# Designing a helical minibinder for a pentapeptide repeat protein

The most distinctive residue at this site is a tryptophan, set in a loop among glycines, acidic residues and a few nonpolar side chains. It belongs to a pentapeptide repeat-containing protein from Betaproteobacteria, and our target may be just one domain of that protein. Every structure and binding effect discussed here is computed, not measured.

Target sequence: MTREGETFATSEDVRKALAESDEIFRYCHFETAQLEGGDSDGVFLSCTFQDFKWYWGIFNLALFVGCKFVGCTFRGTAFSGCRFVECSFTECHFLADNLGGLCSASETNTYGCSATDCVGFNELFQQTGAT

Starting minibinder, 85 residues: NDIDEFLEYRLERKLSQNRRRLYQIEQNIIRVKALYAKYADDPEAVKFLEKMLKRLERIKESLEDKIDELEDELDEFEDEEYDRR

Here is the predicted structure of the unmutated complex.
Amino acid sequence: MTREGETFATSEDVRKALAESDEIFRYCHFETAQLEGGDSDGVFLSCTFQDFKWYWGIFNLALFVGCKFVGCTFRGTAFSGCRFVECSFTECHFLADNLGGLCSASETNTYGCSATDCVGFNELFQQTGAT
Amino acid sequence: NDIDEFLEYRLERKLSQNRRRLYQIEQNIIRVKALYAKYADDPEAVKFLEKMLKRLERIKESLEDKIDELEDELDEFEDEEYDRR
């Protein structure tokens, strides 16, 4: 199923949208959400994530193409089998949880991505792409 | 067929990652309970640790529900294989 041009502006709406299995989002906006736990395997095409915070999240086999991440914070969040293609990250933080659990990336690639004023991006995504 | 193999691989990968997260959350619950015992006489520490424990237990329940869902989906593949005998 494809969702286009929608704005998800509450934590509940964002949580529900991200939990939809095998969903495709195009030109969607995920704004001002604070999430704890859960996983997402969505495909995100030309989407924006603004002030998005995820504590103990999991991105499983998610694909991000041409997405913008602005002011996002990930704490103890795992990126497993993900692809970020031509994405931009601005003022994003990849941090440990309050118990010392770090973000992790496994089988996850960044291609043609940029990172500006980010914390932990290069440490997490030690693959080709963003500088 | 190739489509079924791909879908099963995706389910198994999701299941593995959710199980790994559940293990991490369970270890954190044990750690928080130990900290609770250590700082039992500090009201602000207790308040923080109780809030953290509630968050972890909520996430644990959500992970258990997700794992059950994924296991049921995988059983559907096994049931289809059995029925084709």

The tryptophan is target W56. In the starting model, binder M52, R55, L56 and I59 on helix 2 gather around it, joined by R21 from helix 1. Helix 1 also stretches from target D22 and D41, past N60 and S80, to L99.

Mutations are always in the binder. Each mutant is made from, and compared with, the reference: the best design so far, initially the starting sequence.

## 1. R31→H/M52→G

Predicted affinity decreases with R31→H/M52→G. In the reference, binder R31 hydrogen-bonds to the backbone of target L99, and binder M52 rests against target W56 and N98. The mutant has no reliable docked model. Histidine's shorter reach or glycine's missing side chain and weak helix preference could be responsible, but the pair cannot separate them.

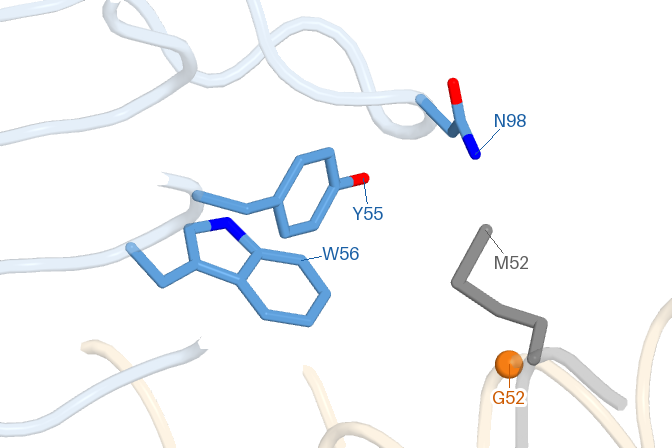
M52→G near target Y55, W56 and N98, with the old side chain in gray, the new residue in orange and target residues in blue. Dashes in these pictures mark polar contacts in a single prediction; a bond that most other predictions lack is treated as absent in the text.

## 2. R13→Y/M52→R

R13→Y/M52→R leaves predicted affinity about the same, so the reference stays. Binder R13 touches target L61, hydrogen-bonds to S80 and pairs with E107, whereas tyrosine finds no consistent partner. Arginine at 52 still lies against target W56 and adds a salt bridge to D97. A gain may offset a loss, although the binder also docks differently, which complicates the comparison.

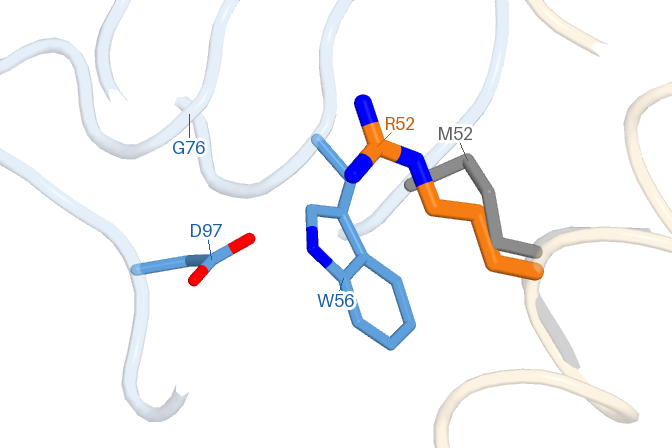
M52→R with target W56, G76 and D97, the old binder superimposed on the new pose.

## 3. L56→M

A single mutation, L56→M, produces a large decrease in predicted affinity. Binder L56 sits against target W56 in the reference, but the mutant cannot be placed with confidence. Methionine is also nonpolar, so shape may be the issue: a longer, flexible, unbranched chain could support the indole ring less well.

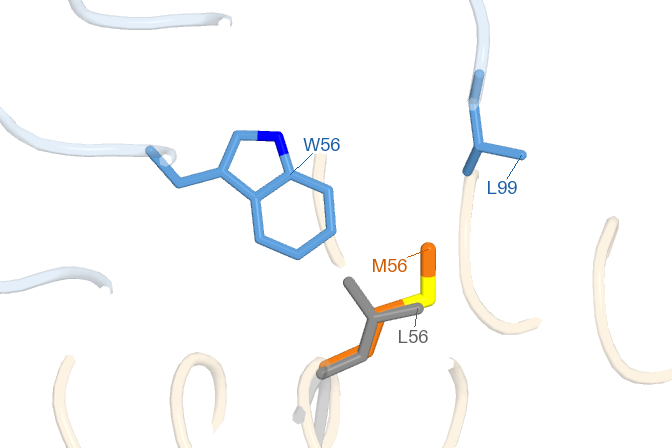
L56→M beside target W56 and L99.

## 4. R10→Y/M52→V

With R10→Y/M52→V, predicted affinity decreases sharply. Binder R10 forms a salt bridge with target D22 and touches L61, while binder M52 meets target W56 and N98. No dependable pose remains. Tyrosine lacks the charge and valine lacks the length, and either could matter.

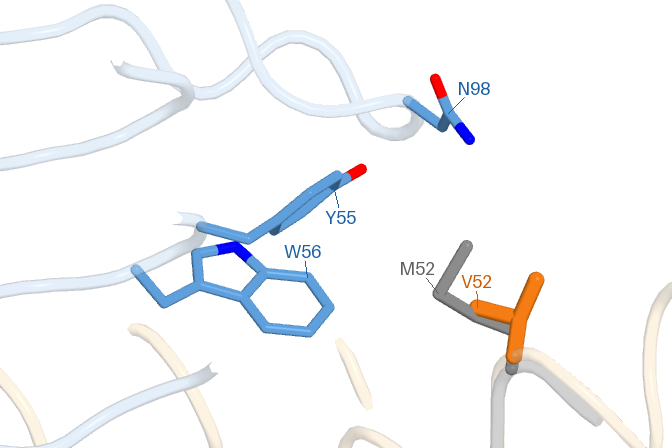
M52→V near target Y55, W56 and N98, the mutant overlaid on the reference pose.

## 5. N18→S

Predicted affinity is essentially unchanged by N18→S, which is not kept. Asparagine hydrogen-bonds to target D39, and serine bonds to N60 instead. The backbone of binder K14 gains a bond to target N60, and binder R21 one to the target W56 backbone. Meanwhile, binder R13 loses target S80 and binder R58 loses its salt bridge to E36. These exchanges appear to balance.

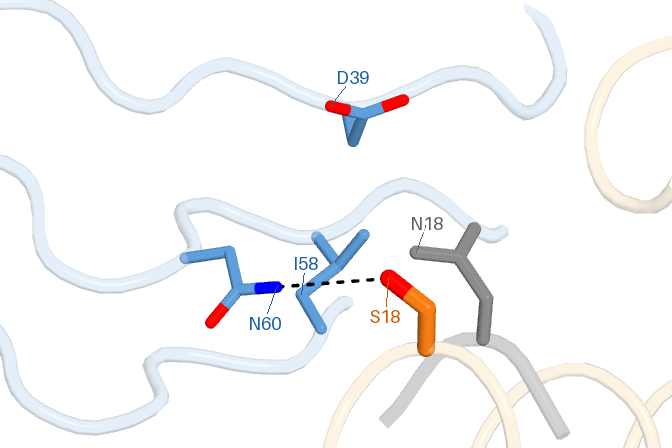
N18→S with target D39, I58 and N60.

## 6. R21→F

R21→F decreases predicted affinity. Binder R21 lies against target W56 and I58 and hydrogen-bonds to the backbones of G57 and G76. A phenyl ring cannot make those bonds, which may be costly in this design. The mutant's placement is too uncertain to show what the ring does instead.

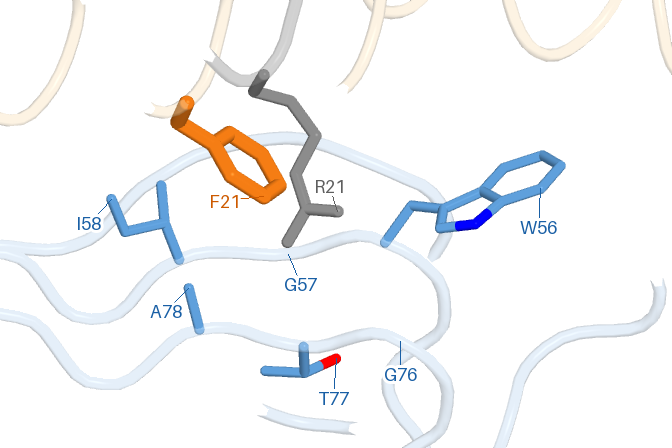
R21→F among target W56, G57, I58, G76 and A78.

## 7. Q17→Y

The Q17→Y mutant is level with the reference in predicted affinity and is set aside. Like glutamine, tyrosine contacts target N60 and S80, but its hydrogen bond goes to E107 rather than S80. Binder K14 gains a backbone bond to target N60, and binder K66 nestles against D39. Binder R13, N18 and R31 lose hydrogen bonds. There seems to be room for a ring, with no net benefit.

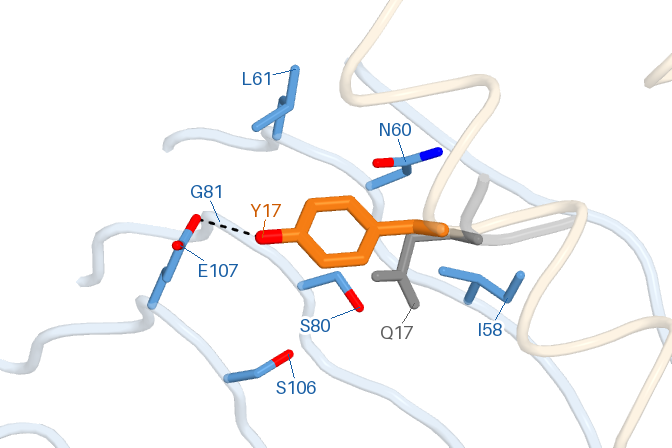
Q17→Y with target N60, S80 and E107.

## 8. L56→I

L56→I makes no appreciable difference to predicted affinity, and the reference is retained. Isoleucine preserves the contact with target W56, which binder N28 now also touches. Since leucine and isoleucine both serve while methionine does not, this position probably prefers a compact, branched hydrocarbon.

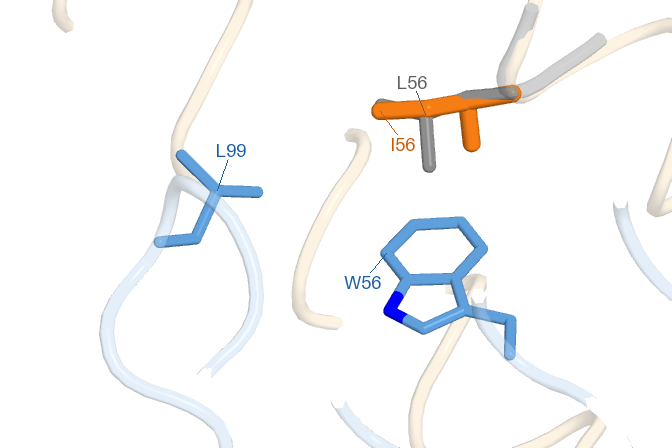
L56→I next to target W56 and L99.

## 9. N28→P/R55→F

Predicted affinity decreases greatly for N28→P/R55→F. Binder N28 touches target L99, and binder R55 lies along target Y55 and W56 while pairing with E36. The mutant yields no trustworthy complex. Proline, which lacks a backbone NH, may disrupt helix 1, and phenylalanine cannot form the salt bridge. We cannot apportion the loss.

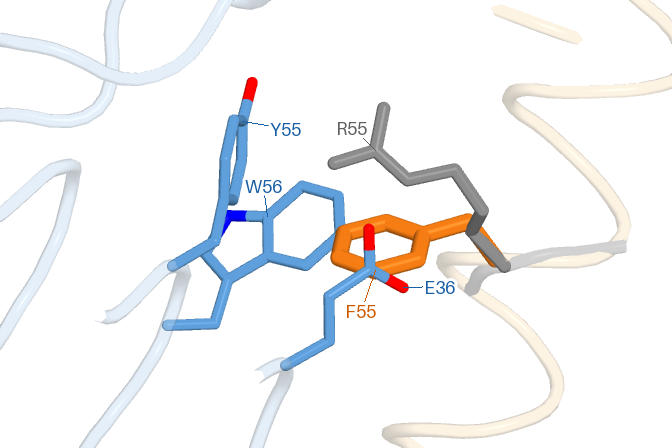
R55→F with target E36, Y55 and W56, the mutant overlaid on the reference pose.

## 10. R21→F/N28→L

Combining R21→F/N28→L gives a large decrease in predicted affinity. The mutant removes binder R21's means of bonding to the target backbone and the amide of binder N28 beside target L99, and its docking is unresolved. The decrease is greater than for R21→F alone, suggesting that leucine adds a cost of its own.

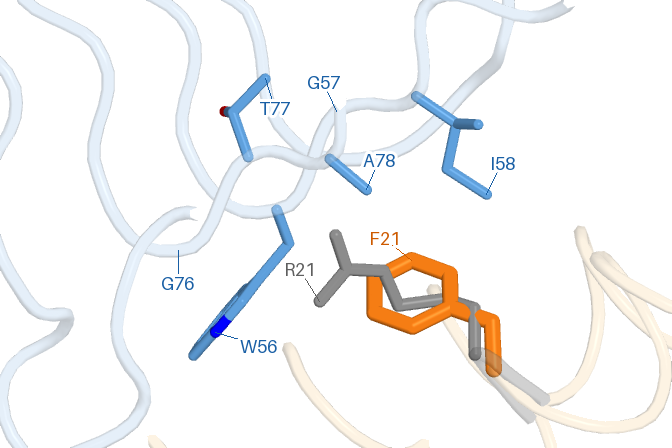
R21→F near target W56, G57, I58 and G76, the mutant overlaid on the reference pose.

## 11. K14→Y

After K14→Y, predicted affinity decreases steeply. Binder K14 forms salt bridges with target D22 and D41, hydrogen-bonds to target S21 and leans on N60. A flexible, positive side chain suits this acidic patch. Tyrosine is neutral and bulky, which plausibly explains why no convincing pose is found.

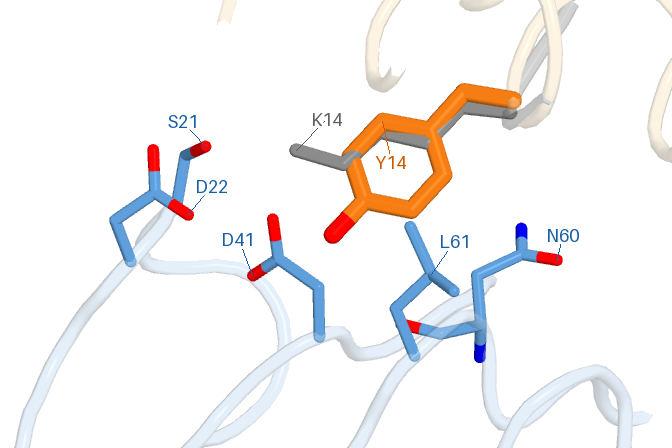
K14→Y with target S21, D22, D41 and N60, the mutant overlaid on the reference pose.

## 12. Q17→N

Q17→N increases predicted affinity and becomes the reference. The amide, now one methylene shorter, still contacts target N60 and S80 but hydrogen-bonds to N60 instead of S80.

Other contacts shift too. Binder R10 and R21 gain bonds to the backbones of target D41 and W56, respectively, and the binder K14 backbone bonds to target N60. Binder R13 loses its bond to S80, N18 its bond to D39, and R21 its contact with I58. Several of these shifts also occur in mutants with no net gain, so the asparagine's own bond is a plausible source of the increase.

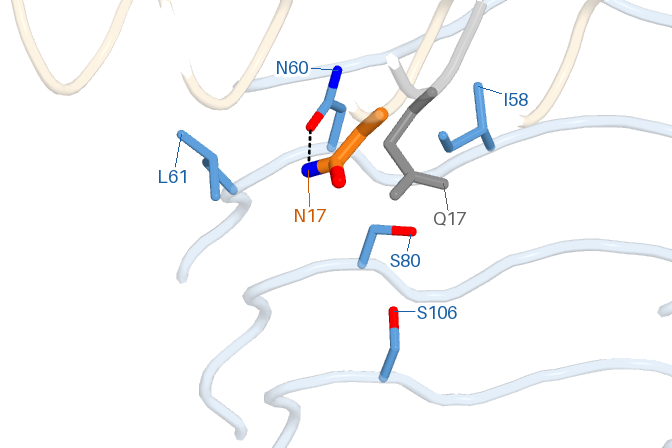
Q17→N with target I58, N60, L61 and S80.

## 13. R10→I

Predicted affinity decreases when R10→I is added to the new reference. Isoleucine keeps the contact with target L61 but loses arginine's salt bridge to D22 and hydrogen bond to the D41 backbone. Nonpolar contact alone seems insufficient here, consistent with the earlier double mutant carrying R10→Y.

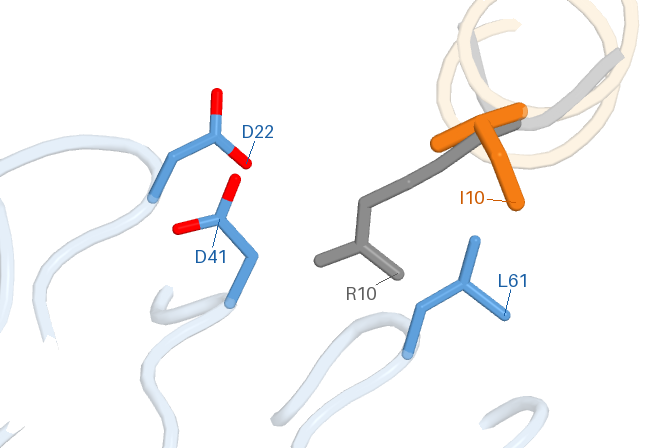
R10→I beside target D22, D41 and L61.

## 14. R21→F

On the reference carrying Q17→N, R21→F increases predicted affinity, and it is carried forward. Arginine's hydrogen bonds to the backbones of target W56, G57 and G76 give way to a ring seated against W56, G57, I58 and A78. Binder N28 also gains a hydrogen bond to target D97.

The same mutation decreases predicted affinity in mutant 6, and only position 17 differs. Perhaps asparagine there positions helix 1 so that the ring can use this largely nonpolar patch. A mutation's value depends on its background.

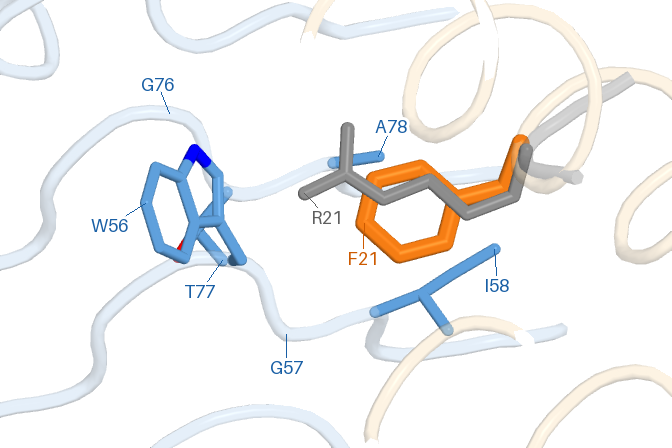
R21→F among target W56, G57, I58, G76 and A78.

## 15. N28→L

N28→L causes a large decrease in predicted affinity. Binder N28 both touches target L99 and hydrogen-bonds to D97, and with leucine the model settles on no clear pose. This mutant isolates position 28, and every mutant replacing its asparagine fares badly. A small polar group is probably needed, despite the nonpolar neighbor.

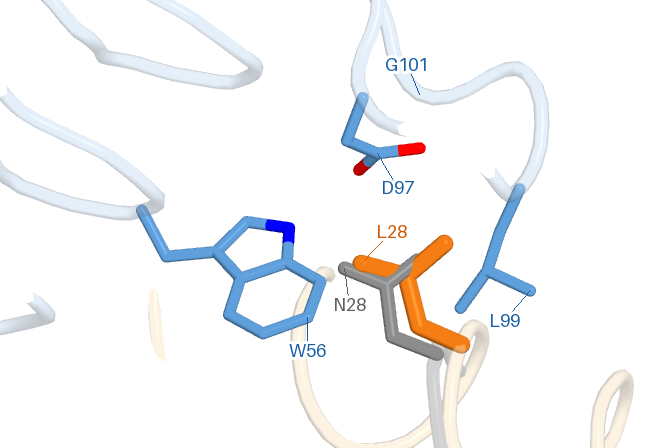
N28→L with target W56, D97 and L99.

## 16. N18→A/I59→V

For N18→A/I59→V, predicted affinity increases, and both mutations enter the reference. Binder N18, which by now hydrogen-bonds to target N60, becomes an alanine that only grazes it. Valine keeps isoleucine's contacts with target E36, G37 and W56, while binder M52 loses a contact with target L99.

The contacts do not explain the gain. Alanine's helix preference or a closer fit of the smaller side chains might contribute, but neither mutation is tested alone.

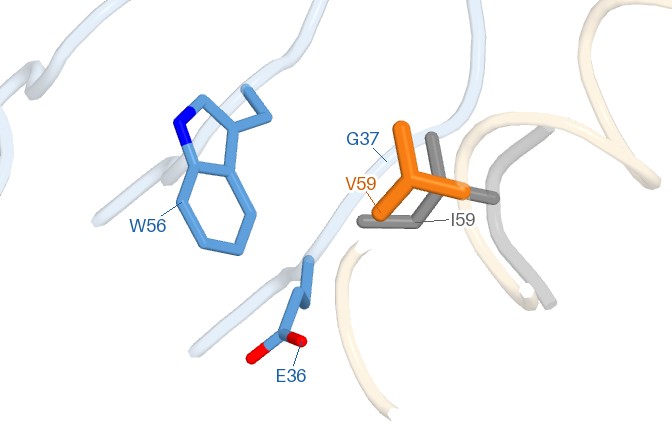
I59→V near target E36, G37 and W56.

## 17. F21→S/M52→V

Predicted affinity decreases substantially with F21→S/M52→V. Of the target residues that phenylalanine covers, serine retains only I58. Valine at 52 merely brushes target W56 and L99, where methionine rests against W56 and N98. Binder L63 gains a contact with target I58, apparently too little to compensate. Both mutations strip packing from the tryptophan, a likely shared cause.

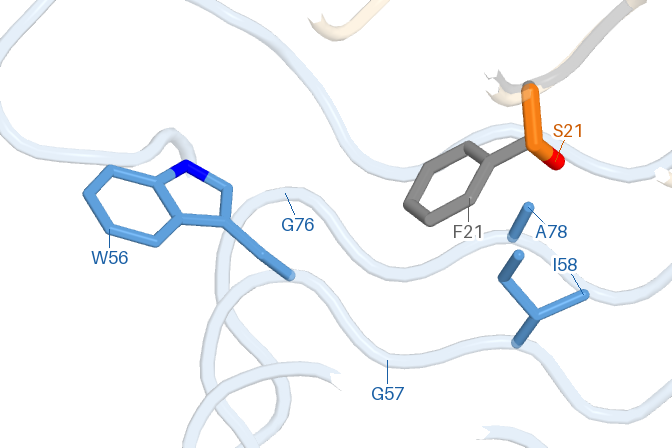
F21→S with target W56, G57, I58 and A78.

## 18. V32→A

With V32→A, predicted affinity holds roughly steady, and the reference stands. Alanine still reaches target L99. Binder F48 and M52 gain contacts with target N98 and L99, respectively, and binder R58 pairs with target E36, all without net benefit. Valine's extra bulk appears dispensable.

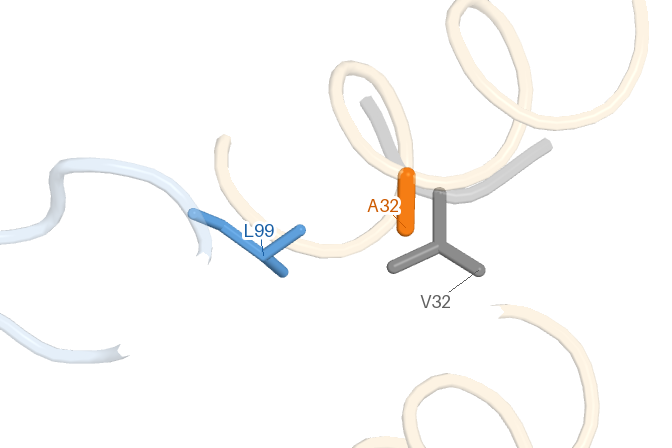
V32→A beside target L99.

## What this target wants from a binder

The best design is mutant 16, carrying Q17→N/N18→A/R21→F/I59→V. Its predicted affinity is far higher than that of the starting design, and its interface is modelled with confidence.

Final sequence: NDIDEFLEYRLERKLSNARRFLYQIEQNIIRVKALYAKYADDPEAVKFLEKMLKRLERVKESLEDKIDELEDELDEFEDEEYDRR

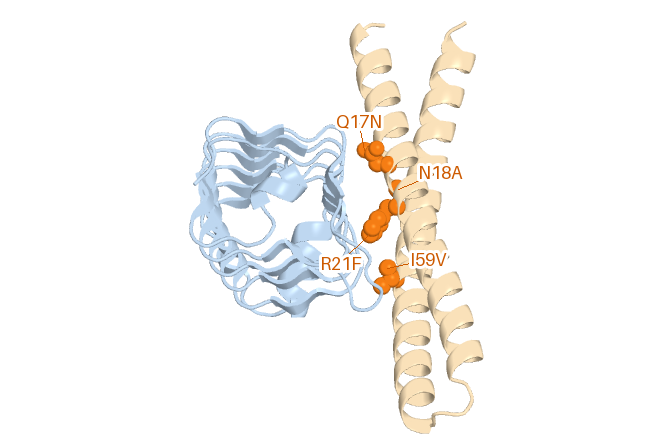
The whole final complex, with the target in pale blue, the binder in pale orange and side chains that differ from the start as orange spheres.

The predictions favor enclosing target W56, here with binder F21, I25, M52, R55, L56 and V59. Position 21 benefits from phenylalanine when asparagine occupies 17. Position 56 suits leucine or isoleucine, and 52 seems to need a long side chain, although it is never varied alone.

They also favor positive charge opposite the target's acids: binder K14 at D22 and D41, and binder R10 at D22. Binder R13, R55 and K66 pair with target E107, E36 and D39, though their individual value is untested. Short amides suit the polar contacts, with binder N17 bonding to target N60 and binder N28 to D97. Small residues suffice at binder positions 18 and 32.

On these predictions, avoid trading the charges at 10 and 14 for neutral bulk, putting leucine at 28 or methionine at 56, and shrinking 21 and 52 together.